# Reading the Interface of a Minibinder for an Omp19-Domain Protein

A phenylalanine in a surface loop is the landmark of this site, which lies on an alkaline proteinase inhibitor/outer membrane lipoprotein Omp19 domain-containing protein from Methylobacteriaceae. Every structure and binding effect described here is computed rather than measured.

Target sequence: MSLAGFVRAAGLALGLAASAAEAGLSDYQGAWLLSGRGCAEVYSSSGKGTAFKTPLDIFAPAFVISGKQLRTPMASCRIRSIRPVGDRQRLVLDCANGVAANDVTVLLATAPNGALRRYYSDQDPTGVDYQRCAK

Starting binder, 75 residues: NEELIRKMLEYFRFWLGFPSSPEDEEEVRRIVERAVEENAEDEDQEFTDEEIRRIFFQAFRAILRFLRRRRRERQ

Here is the predicted structure of the unmutated complex.
């Protein structure tokens, strides 16, 4: 059965009880913000924290990945799966906000300078870069 | 009104990861524009945070309805 993720879990000898989904998420952990914006405008502790600052900017182009959770200012999501698609990772999220629950698909890759690159479709060759504001 | 429309479209693109086609993207834009315009008394309207939330969720529900319909059509 479906076990490409488990094949990569061969690193379990490190003593961590991470699930296959969590094993694929280590490079994506942290507080992220669209590159070109200031971390202190969005995140607590002068932009070095992982909590969103008060007052909240509900439209901030930002997300926090912590464990199997992904949070935006308006929604909370659980990362249901991560699957490689070429040189990208496809994440399927179970998300909820104040009015609805829905699935969201996110395509991510790491970028050379420590950035996280998000693609909007399989056909998007460029994507947009997010800076890490905190781990 | 135009700035709110832009912010909402940017957020929906980020949140929903869509649209899959230029035609779907244009329809999402129309839905957002309609939601803002239906709640504005004039083009210079400033909205309270509560009004913005209401407009956002009005648009969000309509977008989800549209995308579910398109998914059925693309089977």
């Amino acid at each position: 059965m479906s076990l490409a993720g488990f094949v990569r879990a061969a690193g379990l000898a490190l003593g961590l009880a991470a699930s296959a989904a969590e094993a694929g998420l280590s490079d994506y952990q942290g507080a992220w913000l669209l590159s070109g914006r200031g971390c202190a405008e969005v995140y607590s502790s002068s932009g070095k924290g992982t909590a969103f600052k008060t007052p909240l900017d509900i439209f901030a182009p930002a997300f926090v990945i912590s464990g199997k959770q992904l949070r935006t200012p308006m929604a909370s999501c659980r990362i249901r799966s991560i699957r490689p698609v070429g040189d990208r990772q496809r994440l399927v999220l179970d998300c909820a906000n104040g009015v609805a629950a829905n699935d969201v698909t996110v395509l991510l890759a790491t970028a050379p300078n420590g950035a996280l690159r998000r693609y909007y479709s399989d056909q998007d060759p460029t994507g947009v870069d997010y800076q890490r504001c905190a781990k | 009104n135009e700035e709110l429309i832009r912010k909402m479209l940017e957020y929906f693109r980020f949140w929903l990861g869509f649209p899959s086609s230029p035609e779907d993207e244009e329809e999402v834009r129309r839905i957002v524009e309609r939601a803002v315009e239906e709640n504005a008394e004039d083009e210079d309207q400033e909205f309270t945070d509560e009004e913005i939330r209401r407009i956002f969720f009005q648009a969000f529900r309509a977008i989800l309805r549209f995308l579910r319909r398109r998914r059925r059509e693309r089977q």

That landmark, target Phe59, meets binder helices 1 and 3. Mutations are always in the binder, and the residues they contact belong to the target. Each mutant is made from and compared with the current lead, initially the starting binder, and is dropped unless it takes over.

## The helix faces and the loop after helix 1

Binder Phe56 rests on target Phe59 and Met74, Phe60 on Asn97 and Leu64 on Asn102, while Glu10 has no lasting contact. What does Glu10→Leu/Phe56→Ile/Phe60→Gln/Leu64→Asn do to predicted affinity?

Prediction: It leaves it about the same. Ile56 keeps both partners, suggesting that an aromatic ring is optional there. Gln60 and Asn64 only graze the target, and Leu10 stays clear.

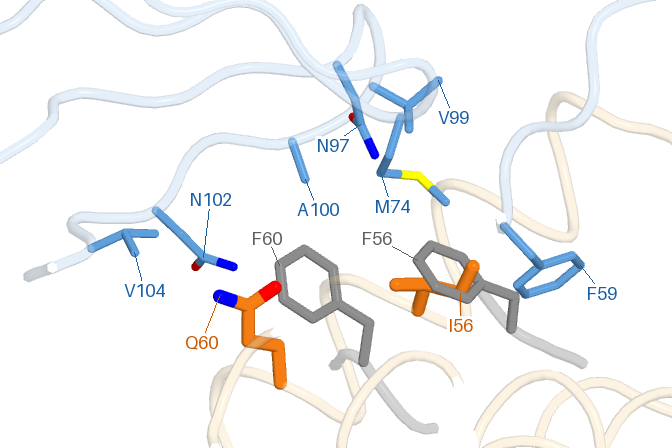
Phe56→Ile and Phe60→Gln near target Phe59, Met74 and Asn97, with old side chains gray, new ones orange and target residues blue. The close-ups each come from a single predicted structure, whose polar contacts are dashed; the discussion ignores those that don't recur across predictions.

Binder Tyr11 and Phe56 both touch target Phe59 and Met74. Phe14 meets Tyr130 and makes a backbone hydrogen bond with Arg118, and Leu64 touches Asn102. After Tyr11→Leu/Phe14→Tyr/Phe56→Tyr/Leu64→Phe, how well should the binder bind?

Prediction: Probably about as well as before. Leu11 keeps Phe59, Tyr56 keeps Met74, and Phe64 brushes Asp103. Tyr14 retains the bond and reaches Leu34 and Pro61, so gains may offset losses.

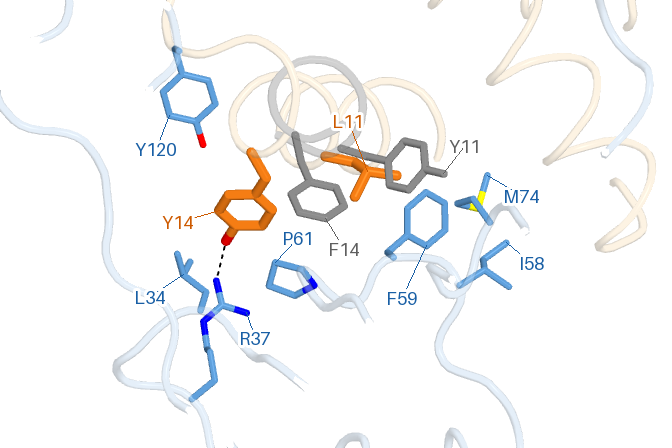
Phe14→Tyr and Tyr11→Leu near target Leu34, Phe59, Pro61 and Met74.

Gly17, in the binder's loop, only skims target Arg118 and Tyr120. Is Gly17→Asn expected to improve or worsen binding?

Prediction: It improves it, and this mutant becomes the lead. Asn17 lies against target Val104 and hydrogen-bonds to the Thr105 backbone, likely satisfying an exposed strand edge. Binder Phe60 also gains Ala100, and Arg68 bonds to the Ala101 backbone.

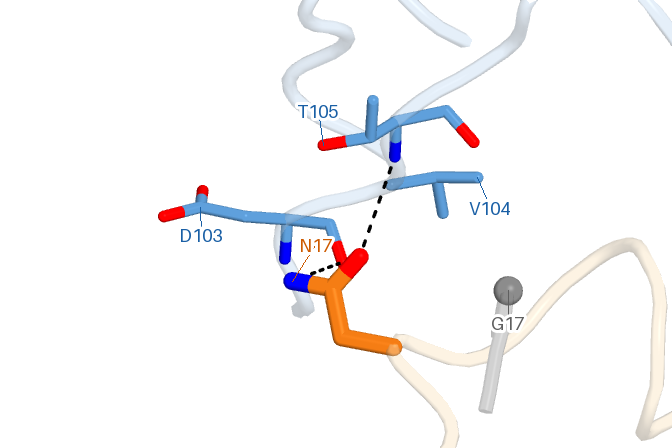
Gly17→Asn beside target Asp103, Val104 and Thr105, with the old binder laid onto the new pose.

## Helix 3 and the target loops

Binder Leu4 and Lys7 lean on target Phe59, Arg53 grazes Ile58, and Arg61 touches Val99. Is Leu4→Met/Lys7→Ala/Arg53→Asn/Arg61→Phe going to bind worse?

Prediction: Yes, far worse. No reliable bound arrangement emerges. Thinner cover around Phe59 could contribute, but no single mutation can be blamed.

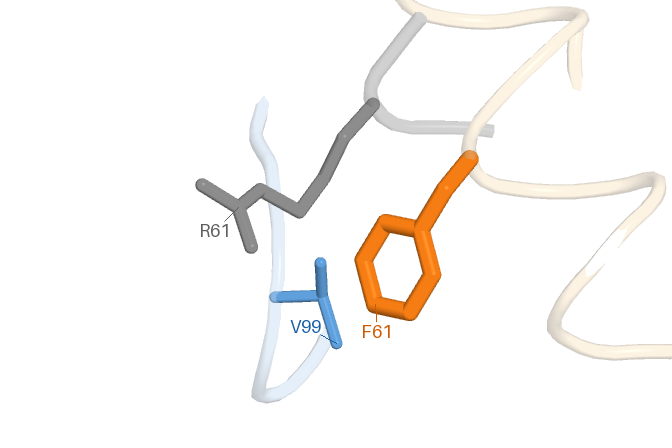
Arg61→Phe beside target Val99.

Binder Arg13 touches target Tyr120, Phe60 touches Asn97 and Ala100, and Leu64 touches Asn102. Glu25 has no stable partner. How should Arg13→Leu/Glu25→Met/Phe60→Leu/Leu64→Tyr rank against the current lead?

Prediction: Below it. Leu13 keeps Tyr120, Met25 stays clear, Leu60 shifts to Val99, and Tyr64 hydrogen-bonds to Asn97 and Asn102. However, binder Phe57 loses Asn97 and Arg68 loses its Ala101 bond, so the new bonds may come at their neighbors' expense.

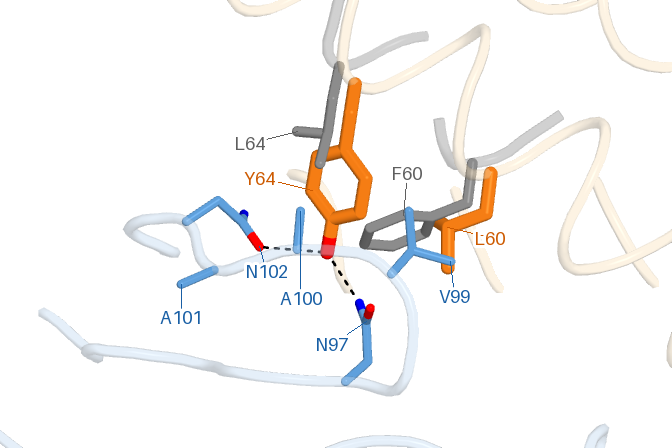
Leu64→Tyr and Phe60→Leu near target Asn97, Val99, Ala100 and Asn102.

Binder Phe56 sits against target Phe59 and Met74. Is Phe56→Met predicted to be an improvement?

Prediction: No, a step backward. Met56 keeps both partners, but contacts rearrange elsewhere: binder Arg13 and Phe14 leave Tyr120, Phe14 meets Pro61 and Tyr130, and Asn17 loses its Thr105 bond. Flexible methionine may brace the pose less well than a ring or branched side chain.

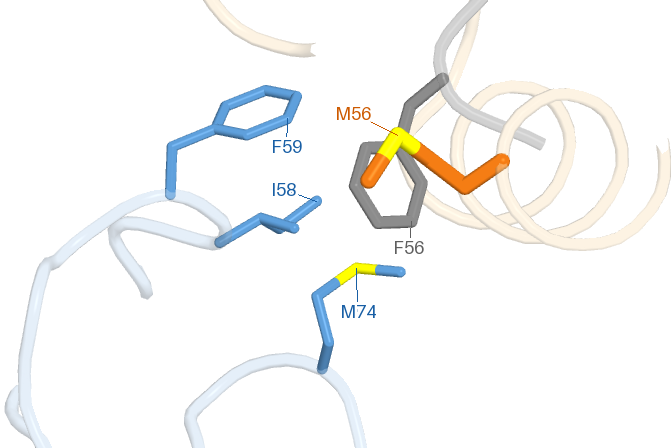
Phe56→Met near target Ile58, Phe59 and Met74.

Binder Phe57 contacts target Met74, Asn97 and Val99. What does Phe57→Tyr do to predicted affinity?

Prediction: It raises it, giving a new lead. Tyr57 keeps those partners and adds Gly98. No new hydrogen bond appears, so the hydroxyl probably helps by extending the ring's fit along the loop.

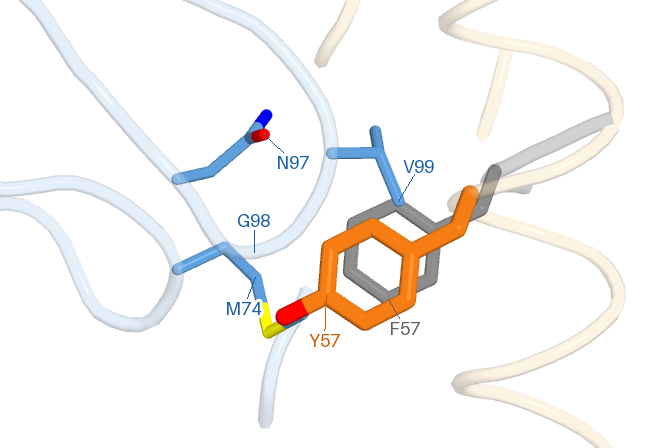
Phe57→Tyr near target Met74, Asn97, Gly98 and Val99.

Binder Tyr57 now spans target Met74, Asn97, Gly98 and Val99. After Tyr57→Trp, how well should the binder bind?

Prediction: Probably far less well. Trp57 trades all those partners for Ala75, and binder Phe60 loses Ala100. The indole seems too bulky for a space that suits one ring.

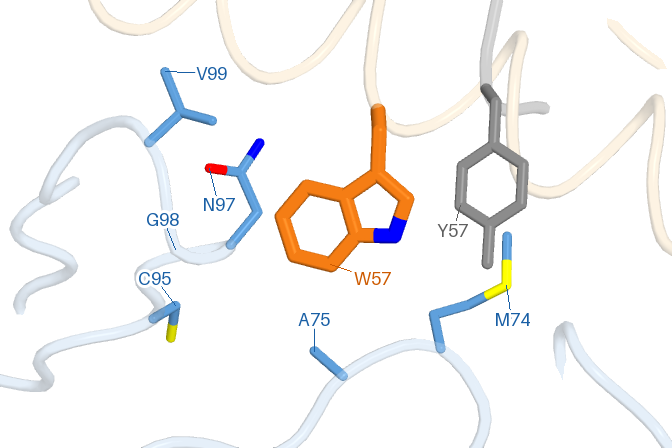
Tyr57→Trp near target Met74, Ala75 and the Asn97 to Val99 loop.

## The end of helix 1 and the Phe59 region

Binder Trp15 nestles against target Phe63, Leu70, Thr72 and Val104, with a backbone bond to Asn102. Phe14 contacts Arg118, Tyr120 and Val128, Leu16 grazes Asn102, and Phe60 touches Ala100. Is Phe14→Tyr/Trp15→Tyr/Leu16→Gln/Phe60→Asn expected to improve or worsen binding?

Prediction: It worsens it. Tyr14 keeps the Arg118 bond, Gln16 stays marginal, and Asn60 bonds to Asn97. Tyr15 moves to Pro61 and bonds to Tyr130, leaving tryptophan's largely hydrophobic pocket. That is a plausible cost, though it is not tested alone.

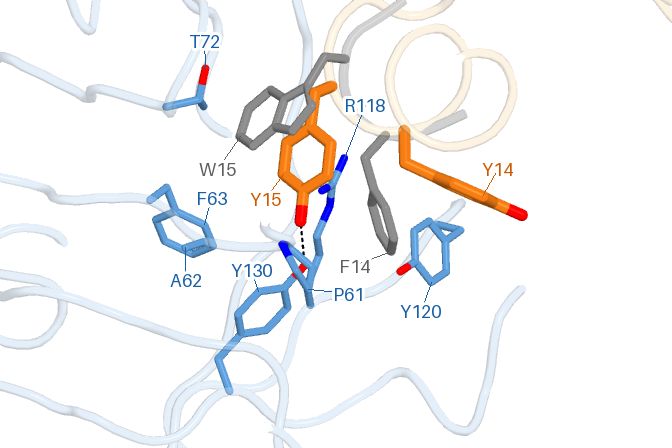
Trp15→Tyr and Phe14→Tyr near target Pro61, Phe63, Thr72, Arg118 and Tyr130.

Binder Met8 lies against target Phe59. Is Met8→Leu going to bind worse?

Prediction: No, about equally. Leu8 offers the ring a similar nonpolar surface. Binder Tyr11 loses Phe59, while Asn17 gains a bond to the Asp103 backbone.

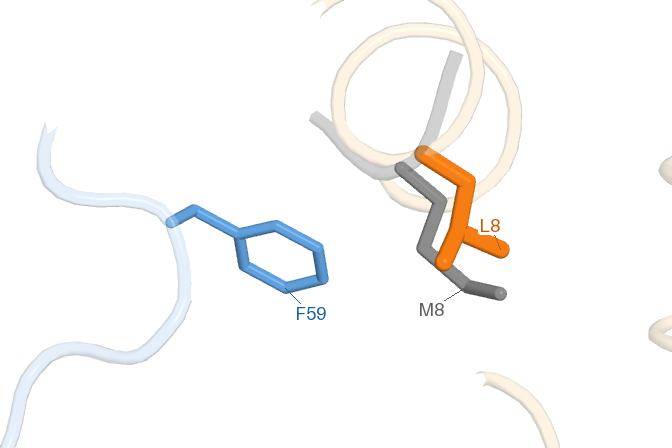
Met8→Leu beside target Phe59.

Binder Arg53 lightly brushes target Leu56, Ile58 and Met74. How should Arg53→Lys rank against the current lead?

Prediction: Level with it. Lys53 settles on Ile58, but swapping one long, positive side chain for another apparently matters little beside these nonpolar residues.

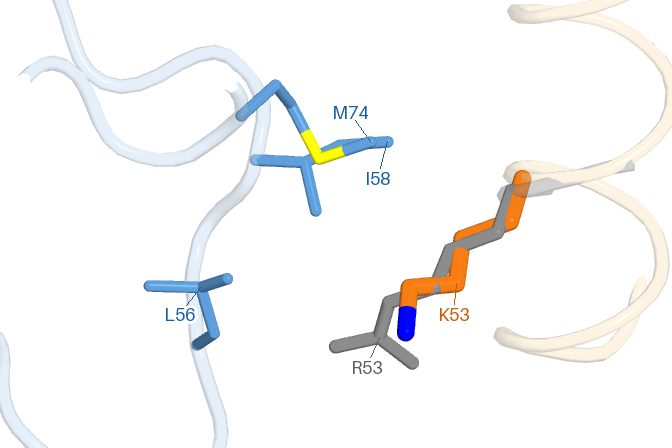
Arg53→Lys near target Leu56, Ile58 and Met74.

Binder Phe14 bonds to target Arg118 and touches Tyr120 and Val128. Arg53 skims the Met74 patch, while Arg65 and Arg71 lack lasting contacts. Is Phe14→Gln/Arg53→Val/Arg65→Ala/Arg71→Tyr predicted to be an improvement?

Prediction: Yes, and all four mutations pass into the new lead. Gln14 keeps Tyr120 and the Arg118 backbone bond, Val53 sits against Met74, and Ala65 and Tyr71 stay clear. Better nonpolar contact or reduced positive charge may help, but the credit cannot be divided.

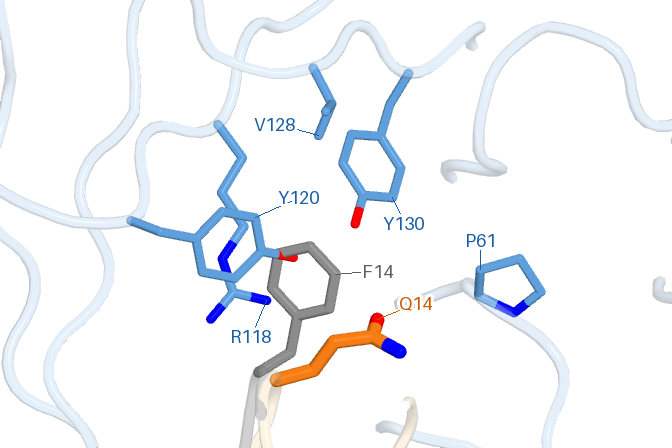
Phe14→Gln near target Arg118, Tyr120, Val128 and Tyr130.

Binder Asp49, in helix 3, has no regular target partner. What does Asp49→Tyr do to predicted affinity?

Prediction: It leaves it essentially unchanged. Tyr49 reaches target Ile58, but this contact at the rim is probably too exposed to add much.

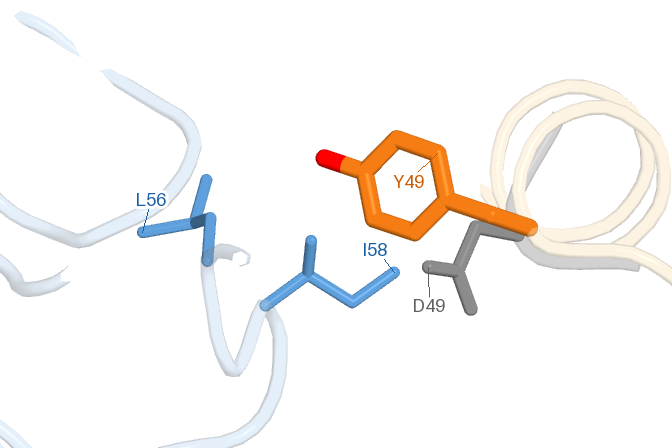
Asp49→Tyr near target Leu56 and Ile58.

## The strand edge and its surroundings

Binder Leu4 and Lys7 flank target Phe59, Asn17 bonds to the Asp103 and Thr105 backbone, and Tyr57 spans Met74 and the Gly98 loop. After Leu4→Glu/Lys7→Arg/Asn17→Thr/Tyr57→Pro, how well should the binder bind?

Prediction: Probably far less well, and its placement on the target is uncertain. Proline could disrupt helix 3, glutamate puts charge beside Phe59, and threonine may not reach the strand. Any of these might contribute.

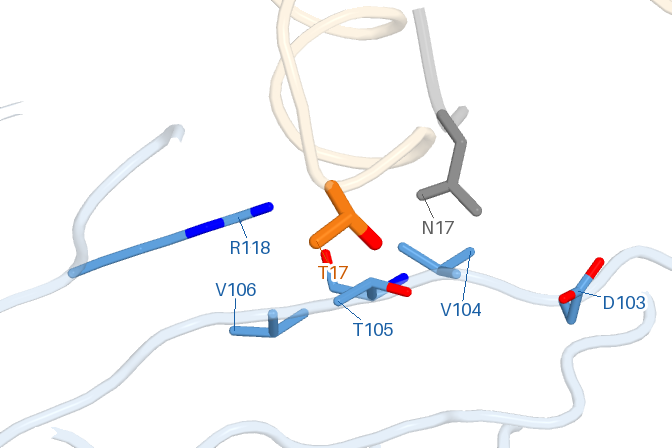
Asn17→Thr near target Asp103, Val104 and Thr105, with the mutant laid onto the earlier design's pose.

In the current lead, binder Met8 still touches target Phe59. Is Met8→Leu expected to improve or worsen binding in this background?

Prediction: Neither; it looks neutral. Leu8 again keeps the contact, suggesting that either hydrophobic side chain serves.

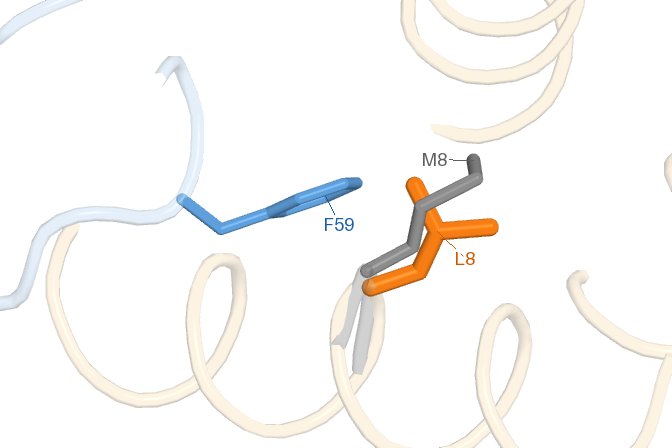
Met8→Leu next to target Phe59.

Binder Asn17 rests on target Val104 and bonds to the Asp103 and Thr105 backbone. Is Asn17→Leu going to bind worse?

Prediction: Yes, worse. Leu17 holds no persistent contact. Leucine is similar in size but its side chain cannot hydrogen-bond, which points to the amide as the useful feature.

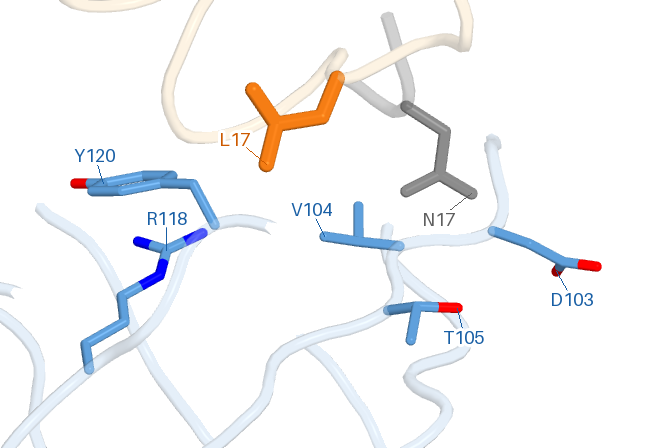
Asn17→Leu near target Asp103, Val104 and Thr105.

Binder Lys7 touches target Phe59, Gln14 contacts Arg118 and Tyr120, Leu16 grazes Asn102, and Arg68 bonds to the Ala101 backbone. How should Lys7→Met/Gln14→Ile/Leu16→Glu/Arg68→Ser rank against the current lead?

Prediction: Far below it. The modelled complex is too uncertain for contacts to explain why. Serine is probably too short to replace arginine's bond, but that is only one candidate.

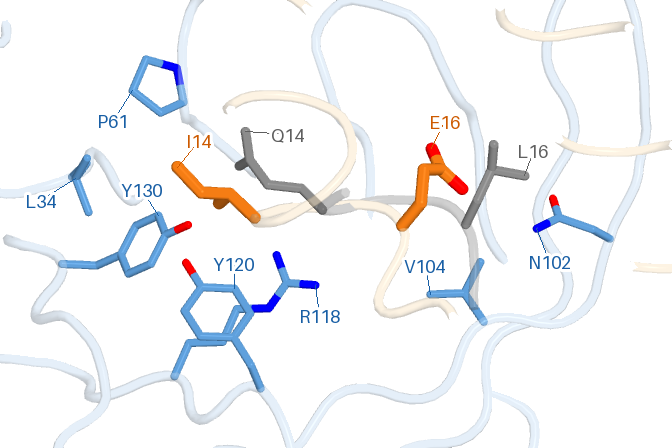
Gln14→Ile and Leu16→Glu near target Asn102, Val104, Arg118 and Tyr120.

Binder Ile5, in helix 1, makes no sustained target contact. Is Ile5→Val predicted to be an improvement?

Prediction: No, roughly equal. Val5 also stays off the target, so the missing carbon likely matters little.

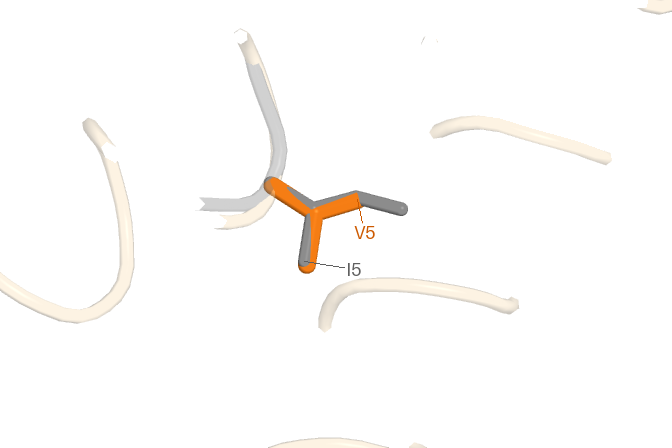
Ile5→Val, with no target residue close enough to be drawn.

Binder Gln14 contacts target Arg118 and Tyr120, Asn17 bonds to the strand edge, Val53 touches Met74, and Phe60 touches Ala100. What does Gln14→Phe/Asn17→Gly/Val53→Arg/Phe60→Glu do to predicted affinity?

Prediction: It reduces it sharply. Phe14 keeps only the Arg118 bond, Gly17 lets go of the strand, and Arg53 merely skims the surface. Glu60 bonds to Asn97, but binder Trp15 and Arg68 lose their hydrogen bonds and Tyr57 loses Gly98. Undoing earlier gains probably explains part of the drop.

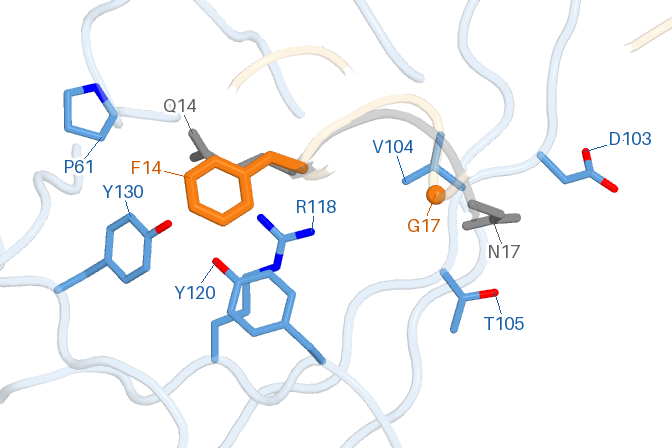
Gln14→Phe and Asn17→Gly near target Asp103, Thr105, Arg118 and Tyr120.

## The whole interface

The best design carries Phe14→Gln/Gly17→Asn/Arg53→Val/Phe57→Tyr/Arg65→Ala/Arg71→Tyr. It is predicted to bind far better than the starting binder, with a confidently modelled interface.

Final sequence: NEELIRKMLEYFRQWLNFPSSPEDEEEVRRIVERAVEENAEDEDQEFTDEEIVRIFYQAFRAILAFLRRRYRERQ

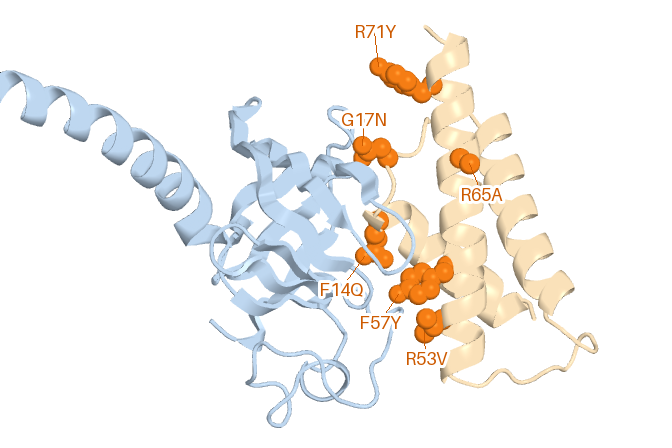
The final complex, with the target pale blue, the binder pale orange and side chains that differ from the start as orange spheres.

The predictions favor a largely nonpolar cradle around target Phe59 and Met74, built from binder Leu4, Lys7, Met8, Tyr11, Ile52, Val53 and Phe56. Position 8 accepts leucine too, while position 56 does better with phenylalanine than methionine.

The clearest preferences, each isolated by single mutations, are asparagine at binder position 17, bonding to the target's Asp103 and Thr105 backbone, and tyrosine at 57, fitting between Met74 and the Gly98 loop. Less direct evidence favors keeping Trp15 against target Phe63, Leu70 and Thr72, Gln14 beside Arg118 and Tyr120, Phe60 on Ala100, and Arg68 within reach of the Ala101 backbone.

The predictions argue against glycine or leucine at 17, against tryptophan and probably proline at 57, and against adding hydrogen bonds at the cost of existing contacts.